# Side-chain swaps in a minibinder against a DUF3828 protein

The target is a DUF3828 domain-containing protein from Desulfobacterales; the sequence studied may be only one domain of it.

Target sequence: MMKNLNRYSIMIPVILSLWALSLSPCQADDPDTVNVKFQEFVQEWVAKLQSSYLYTRDNPEIVEAKNQYIARYYHIDETSVQTDVKKSDGSSGIYTGVLQYNEYLFQSAGSTRQLAETGKFEPGPMRQMIEIFLYEKGSWVR

Starting binder, 73 residues: RFEFRVERDEGQSREEFRAEVEEAARKFALRLRRSGSDRPAFISIEQDDDGSSVTIEFDPRSYALGDDRRKAL

The site spans a sheet and a neighbouring helix. The binder's second strand pairs with the target strand running from Gln128 to Ile132, while its first helix lies across target Asp84, Lys86, Thr96 and Val98. The binder's tail reaches the target's helix and the following loop, from Trp45 to Leu54.

All structures and outcomes here are computed predictions, untested by experiment. Each mutant is made from, and compared with, the baseline, meaning the best design up to that point.

## E22F/R69V

Applied to the baseline, E22F/R69V is predicted to be binding-neutral, and neither swap is kept. In the binder's first helix, Phe22 removes a negative charge beside target Asp84 and extends the contact with Val98 to Gln100 and Ile130. In the tail, Val69 keeps the backbone hydrogen bond to target Leu54 but gives up arginine's salt bridge to Glu103 and hydrogen bond to Tyr74. A gain may be cancelling a loss, although the pose also shifts.

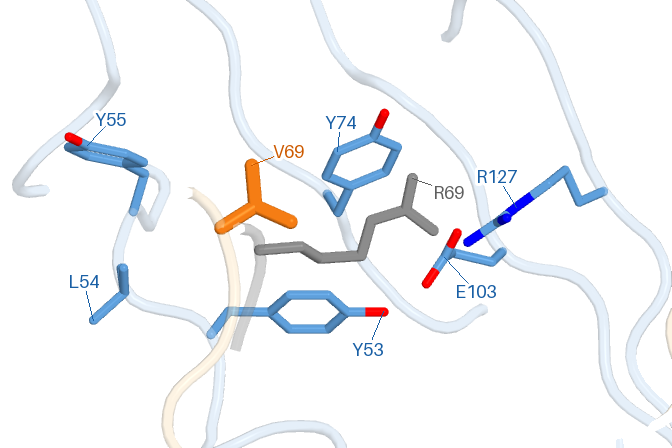
The R69V swap near target Tyr53, Leu54, Tyr74 and Glu103, with the old side chain gray, the new one orange and target residues blue. Throughout, dashed lines are the polar contacts of just the one model drawn; the text goes by what most predictions agree on, which may be fewer bonds.

## S37P/R61M

Computationally, the binder carrying S37P/R61M compares favorably with the baseline and replaces it. Neither position, one in a loop and the other in the second helix, touches the target consistently before or after. Binder Leu30 gains a contact with target Leu134, but this explains little. Proline may stiffen the loop, though its contribution cannot be separated from methionine's.

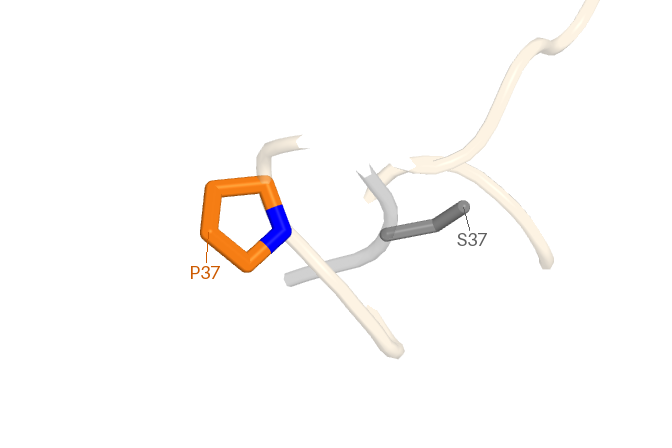
The S37P swap, with the old binder laid onto the new pose and no target residue close enough to draw.

## R33H/R70F

The predicted binding outcome for R33H/R70F is a large loss, so the baseline stands. His33, in the binder's first helix, trades a salt bridge with target Glu136 for a hydrogen bond. Phe70, in the tail, still lies against target Leu49, Ser52 and Tyr53, but cannot make arginine's hydrogen bonds to them. The backbone bond between binder Ile43 and target Ile132 also disappears. With both arginines replaced together, the cost cannot be assigned to either.

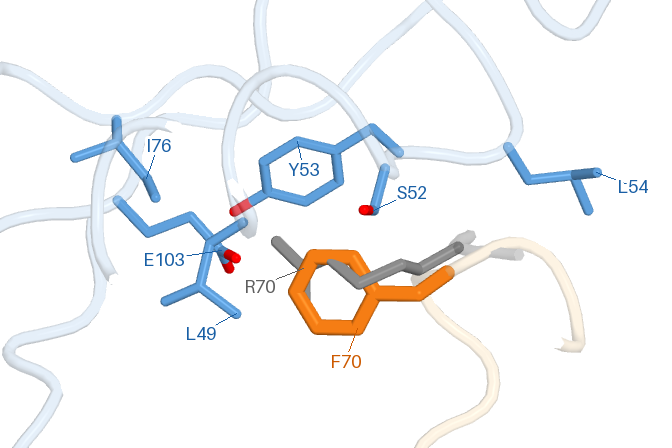
The R70F swap beside target Leu49, Ser52, Tyr53 and Glu103.

## F28L

F28L favors binding in the prediction and joins the baseline. This position in the binder's first helix makes no persistent target contact with either side chain. Elsewhere, binder Arg70 gains a salt bridge to target Glu103 and binder Lys71 reaches target Leu54, while binder Arg18 loses its hydrogen bond to target Gln128. The effect appears indirect, perhaps through the way the helix settles within the binder.

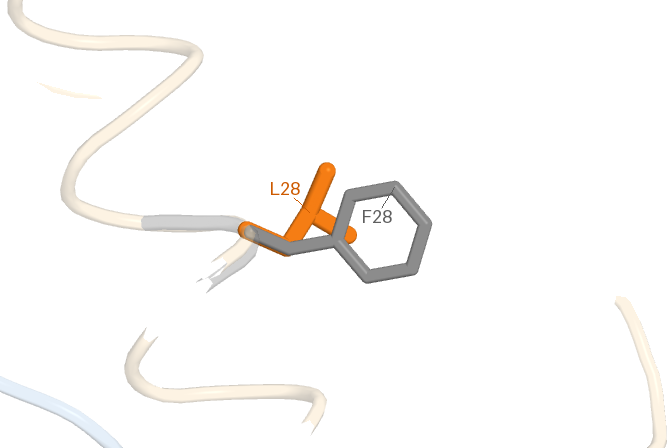
The F28L swap, with no target residue close enough to draw.

## E22I

The binder carrying E22I is computed to bind more favorably than the baseline, and the swap is carried forward. Glu22 holds a carboxylate close to target Asp84 while resting against the nonpolar Val98. Isoleucine removes the like charge, keeps Val98 and adds Ile130, so a hydrophobic side chain probably suits this patch better. Phenylalanine offered similar advantages earlier, but its companion swap may have masked them.

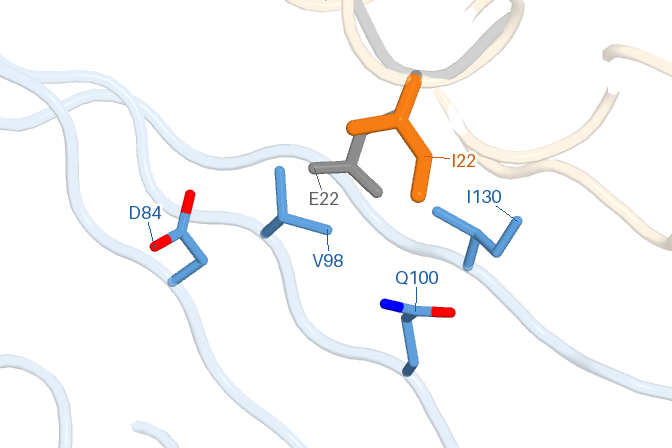
The E22I swap among target Asp84, Val98, Gln100 and Ile130.

## D68E/R69F

Against the baseline, the modelled outcome for D68E/R69F is a loss, and the pair is dropped. Binder Asp68 only grazes target Leu54, and glutamate finds no lasting partner. Phe69 loses all of arginine's contacts, including those with target Tyr53 and Tyr74, the salt bridge to Glu103 and the backbone bond to Leu54. Binder Arg70 also lets go of target Leu49. This part of the tail seems to come loose, though either swap could be responsible.

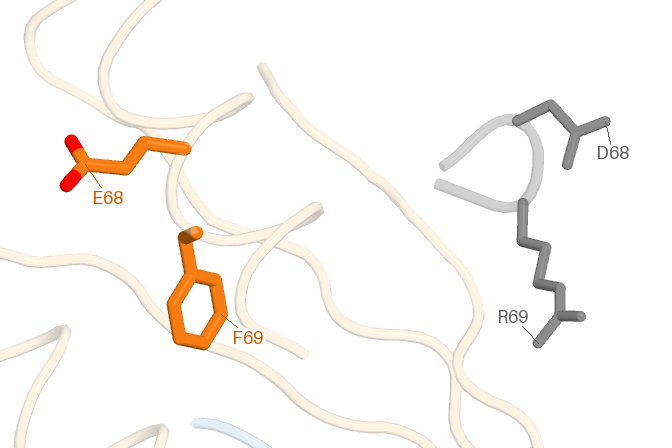
The D68E and R69F swaps, with the old binder laid onto the new pose and no target residue close enough to draw.

## I43V

Applied to the baseline, I43V is predicted to disfavor binding and is not retained. Ile43, in the binder's pairing strand, meets target Ile132 through both its side chain and a backbone hydrogen bond. Valine, shorter by one carbon, loses both here and only brushes target Ile130. Binder Ala25 also parts from Ile132. The extra carbon plausibly helps fill the space where the binder's helix and strand meet the target.

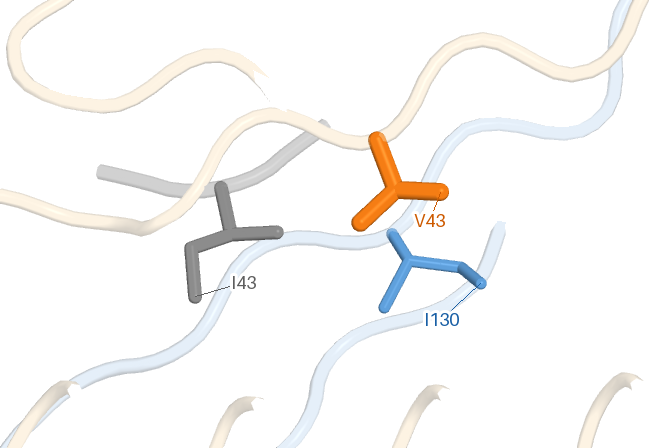
The I43V swap near target Ile130, with the old binder laid onto the new pose.

## R33P/R70L

Computationally, the R33P/R70L mutant compares very unfavorably with the baseline, which is unchanged. Pro33 loses target Ile94, Leu134 and the salt bridge to Glu136, although binder Arg34 takes over that bridge. Proline also lacks the backbone NH that a helix normally uses. Leu70 keeps only target Tyr53, surrendering arginine's hydrogen bonds and its salt bridge to Glu103. Both swaps thin the interface, and their shares are unresolved.

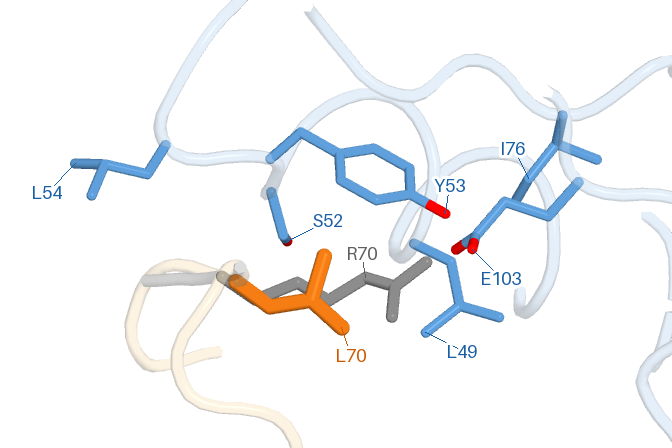
The R70L swap near target Leu49, Ser52, Tyr53 and Glu103.

## L65F

The predicted binding outcome for L65F is a wash, and leucine stays. Position 65, in the binder's second helix, has no regular contact with the target as either residue, and the rest of the interface is unaltered. In this baseline the larger ring appears to be accommodated without benefit.

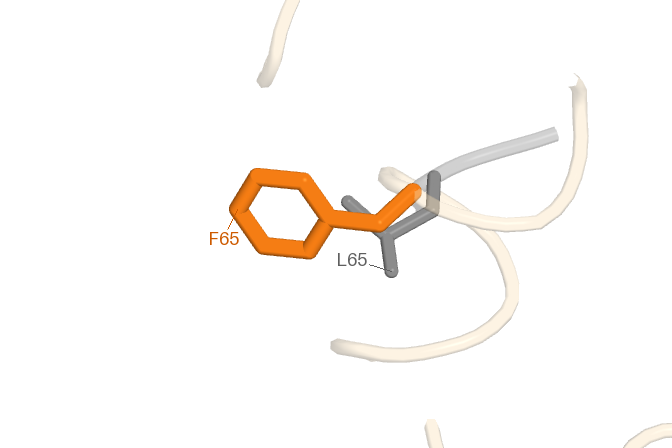
The L65F swap, with no target residue close enough to draw.

## R69K

R69K is binding-neutral in the model, so arginine is retained. In the binder's tail, Lys69 preserves the contacts with target Tyr53 and Tyr74 and the backbone bond to Leu54, and its positive charge remains near target Arg127. The salt bridge to Glu103 disappears at no evident cost. Across the swaps at this position, the backbone bond follows the outcome more closely than the bridge does: valine and lysine keep it, whereas phenylalanine does not.

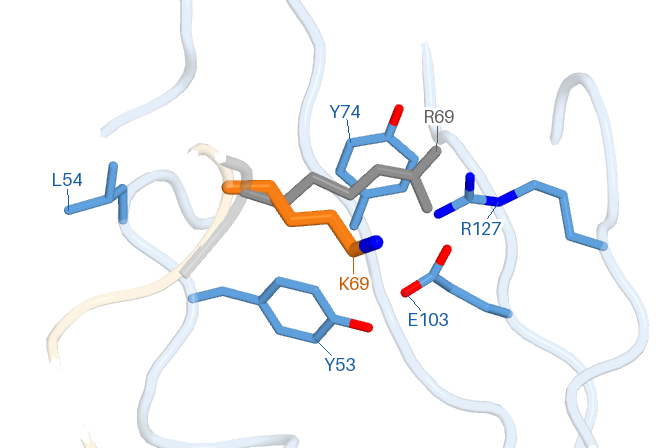
The R69K swap among target Tyr53, Leu54, Tyr74, Glu103 and Arg127.

## A29L/R70F

The binder carrying A29L/R70F is computed to bind more favorably than the baseline, and both swaps are adopted. In the first helix, Ala29 touches target Leu134, whereas the longer leucine reaches Ile132, which binder Ala25 and Ile43 cease to cover. Binder Ala41 gains target Leu134 and Val141. Phe70 sheds arginine's hydrogen bonds and salt bridge but still rests against target Leu49, Ser52 and Tyr53, a reasonable setting for an aromatic ring.

Neither swap is isolated, but arginine is evidently dispensable at position 70 in this design. The earlier loss with R33H/R70F may therefore reflect the histidine or the different baseline.

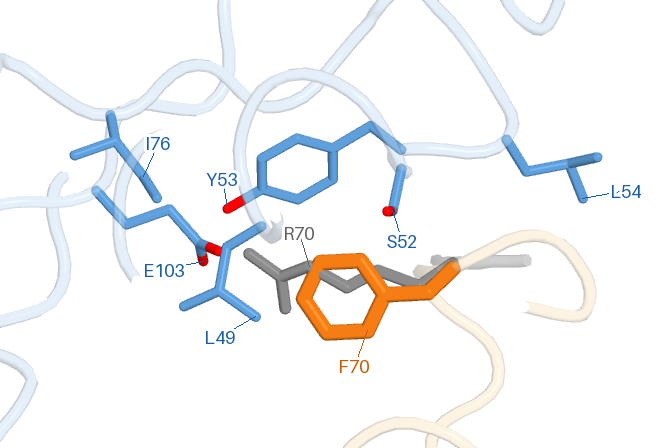
The R70F swap beside target Leu49, Ser52, Tyr53 and Leu54.

## I22L/L30I

Relative to the baseline, the modelled outcome for I22L/L30I is a large loss, and both swaps are discarded. Each exchanges isomers in the binder's first helix. Leu22 touches the same target residues as isoleucine, Val98 and Ile130, while Ile30 keeps target Thr96 but trades Ser88 for Ile94. Binder Arg18 also loses target Ile130. Side-chain branching may alter how the helix sits, but these modest changes do not explain so large a drop.

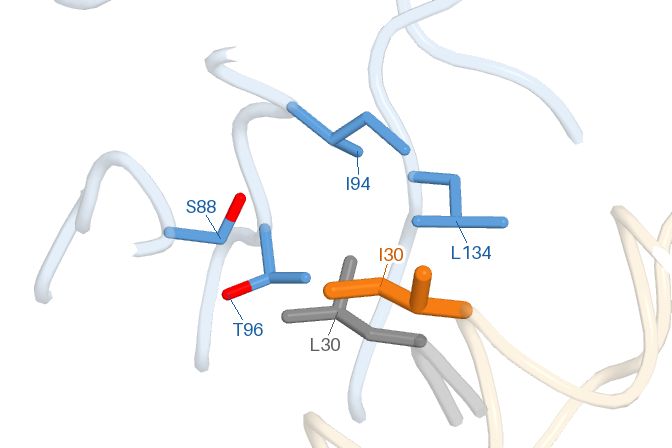
The L30I swap near target Ser88, Ile94, Thr96 and Leu134.

## S44R/D49E

S44R/D49E is predicted to disfavor binding strongly and is set aside. On the binder's pairing strand, Arg44 lies against target Met129 and Glu131, which serine only skims, but forms no salt bridge with the glutamate. Binder position 49, in a loop, stays clear of the target. Meanwhile binder Glu46 loses side-chain packing with target Arg127, and binder Ala41 leaves target Leu134 and Val141. The added bulk may unsettle the strand, though D49E could also contribute.

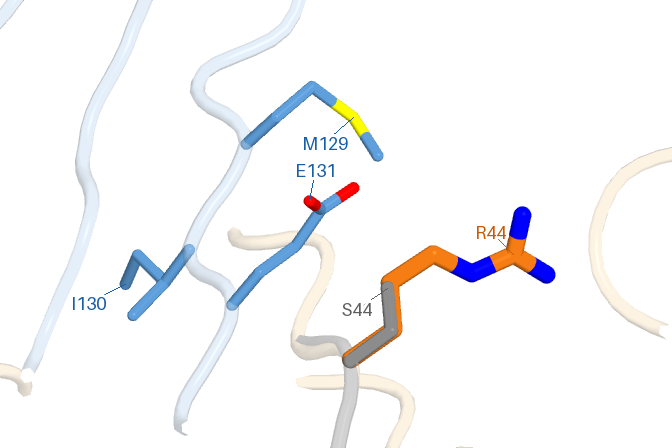
The S44R swap beside target Met129, Ile130 and Glu131.

## I43V/D59V

Computationally, the I43V/D59V mutant compares very unfavorably with the baseline and is not kept. This time binder Val43 retains the backbone bond to target Ile132, so breaking that bond is not an inevitable result of the swap. Val59, just before the binder's second helix, loses aspartate's contact with target Arg142, and binder Ala41 again leaves target Leu134 and Val141. I43V was unfavorable alone on an earlier baseline; removing an acidic residue beside an arginine may add to the cost.

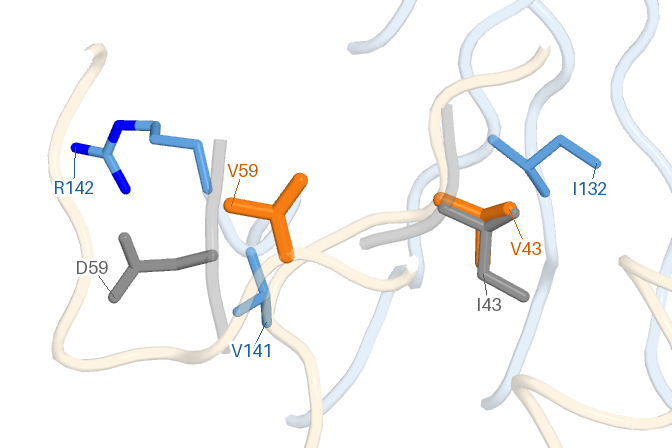
The I43V and D59V swaps with target Ile132, Val141 and Arg142.

## L65F on the updated baseline

With the current baseline as the point of comparison, the predicted outcome for L65F is a large loss, and leucine again stays. The ring still makes no lasting target contact. However, binder Ala41 loses target Leu134 and Val141, binder Asp59 loses target Arg142, and binder Leu29 gains target Phe133 and Leu134. The effect seems indirect, and shows that a swap tolerated before A29L/R70F need not be tolerated afterwards.

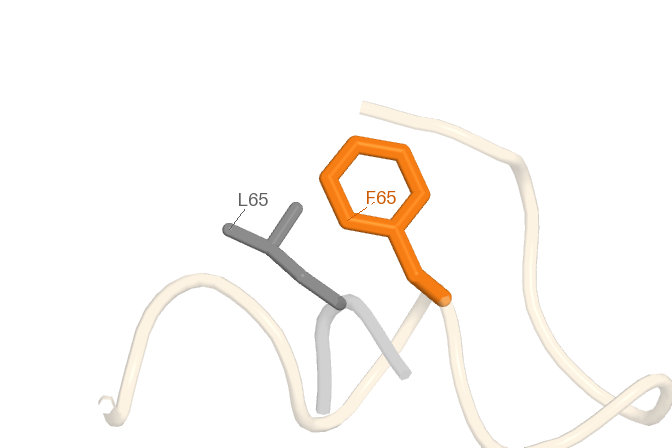
The L65F swap, with no target residue near enough to be shown.

## R33H/L65F

Applied to the baseline, R33H/L65F strongly disfavors binding in the model, and neither swap is adopted. Binder His33 stays against target Leu134 and Glu136, with a hydrogen bond in place of the salt bridge. Phe65 remains off the interface, and binder Ala41 and Asp59 lose the same contacts as with L65F alone. Since that swap already produces a large loss, this mutant says little about histidine.

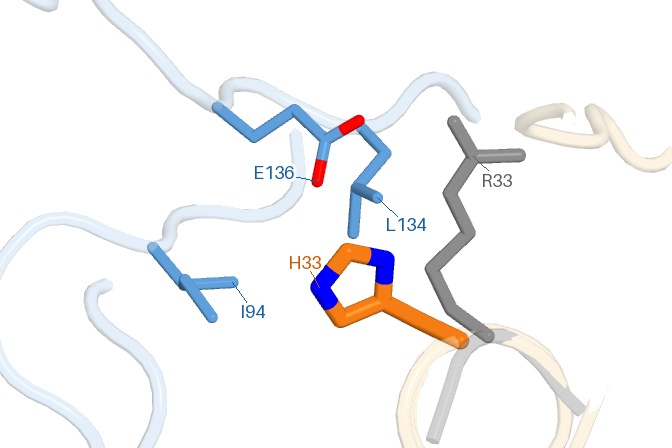
The R33H swap near target Ile94, Leu134 and Glu136.

## R33H/Q47I

The binder carrying R33H/Q47I is computed to bind far less favorably than the baseline, which stands. His33 again replaces the salt bridge to target Glu136 with a hydrogen bond. At one end of the binder's pairing strand, Ile47 touches target Ile130 but loses glutamine's backbone bond to target Gln128. At the other, binder Ala41 gains a backbone bond to target Leu134. Altered strand pairing and the weaker charge interaction are both plausible causes.

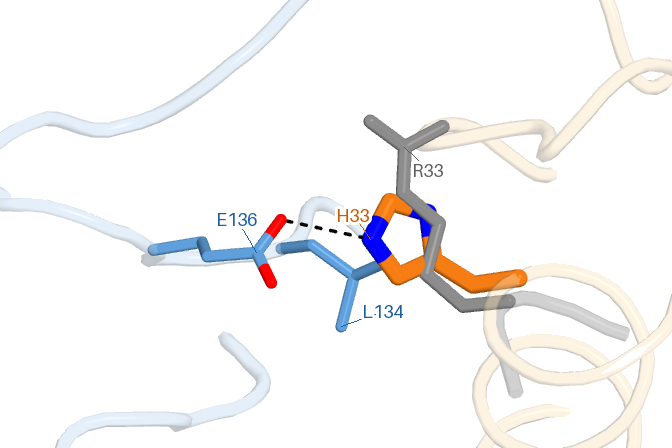
The R33H swap beside target Leu134 and Glu136.

## E23K/D59T

The predicted binding outcome for E23K/D59T is a large loss, and the baseline is retained. In the binder's first helix, Glu23 forms a salt bridge with target Lys86 despite lying near Asp84. Lys23 engages neither, perhaps because it is repelled by Lys86. Binder Thr59, like valine before it, loses target Arg142, and binder Ala41 leaves target Leu134 and Val141. Each swap removes an acid near a basic target residue, so either could matter.

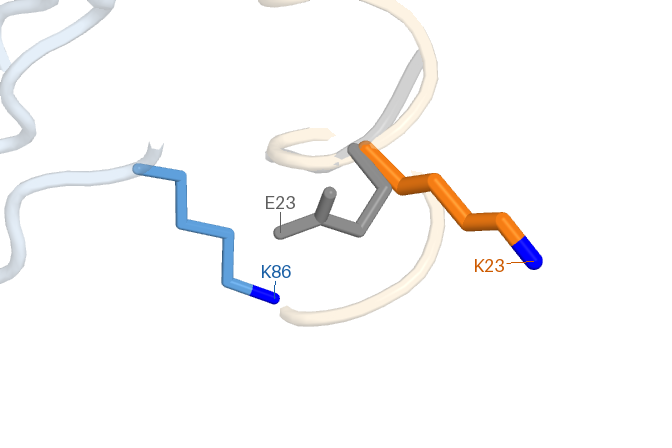
The E23K swap near target Lys86.

## What the target wants from a binder

The best design overall carries E22I/F28L/A29L/S37P/R61M/R70F. It is predicted to bind far better than the starting binder, with a confidently modelled interface.

Final binder: RFEFRVERDEGQSREEFRAEVIEAARKLLLRLRRSGPDRPAFISIEQDDDGSSVTIEFDPMSYALGDDRFKAL

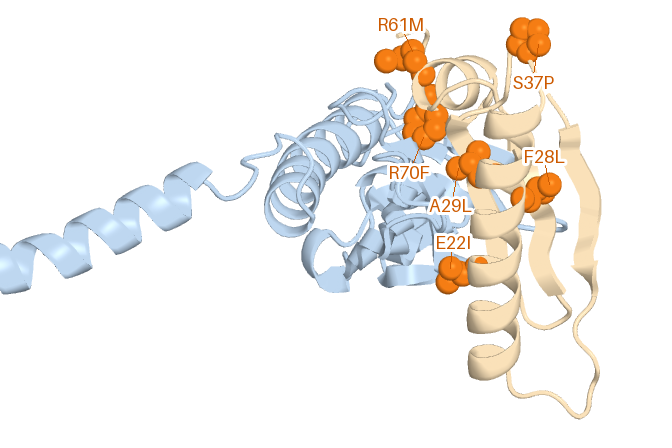
The final complex, with the target pale blue, the binder pale orange and the side chains that differ from the start as orange spheres.

The predictions favor a binder strand whose positions 43, 45 and 47 pair through the backbone with target Ile132, Ile130 and Gln128, with isoleucine preferred to valine at 43. Alongside it, the first helix should present aliphatic side chains: Ile22 to target Val98 and Ile130, Leu29 to Ile132, and Leu30 to Ser88 and Thr96. Of these, only Ile22 is supported by a single swap.

Complementary charges border this core, with binder Glu23 facing target Lys86, Arg26 facing Asp84, Arg33 facing Glu136, Glu46 facing Arg127 and Asp59 facing Arg142. Every mutant that replaces Glu23, Arg33 or Asp59 is predicted to be much worse, although each carries a second swap. In the tail, the predictions favor arginine or lysine at 69 with its backbone bonded to target Leu54, and accept phenylalanine at 70 against target Leu49, Ser52 and Tyr53.

The modelled results argue against an acid at binder position 22, and suggest caution with proline at 33, bulk at 44 and even isomer exchanges in the first helix. Positions away from the target also count: the predictions favor leucine over phenylalanine at 28 and, in the final design, at 65.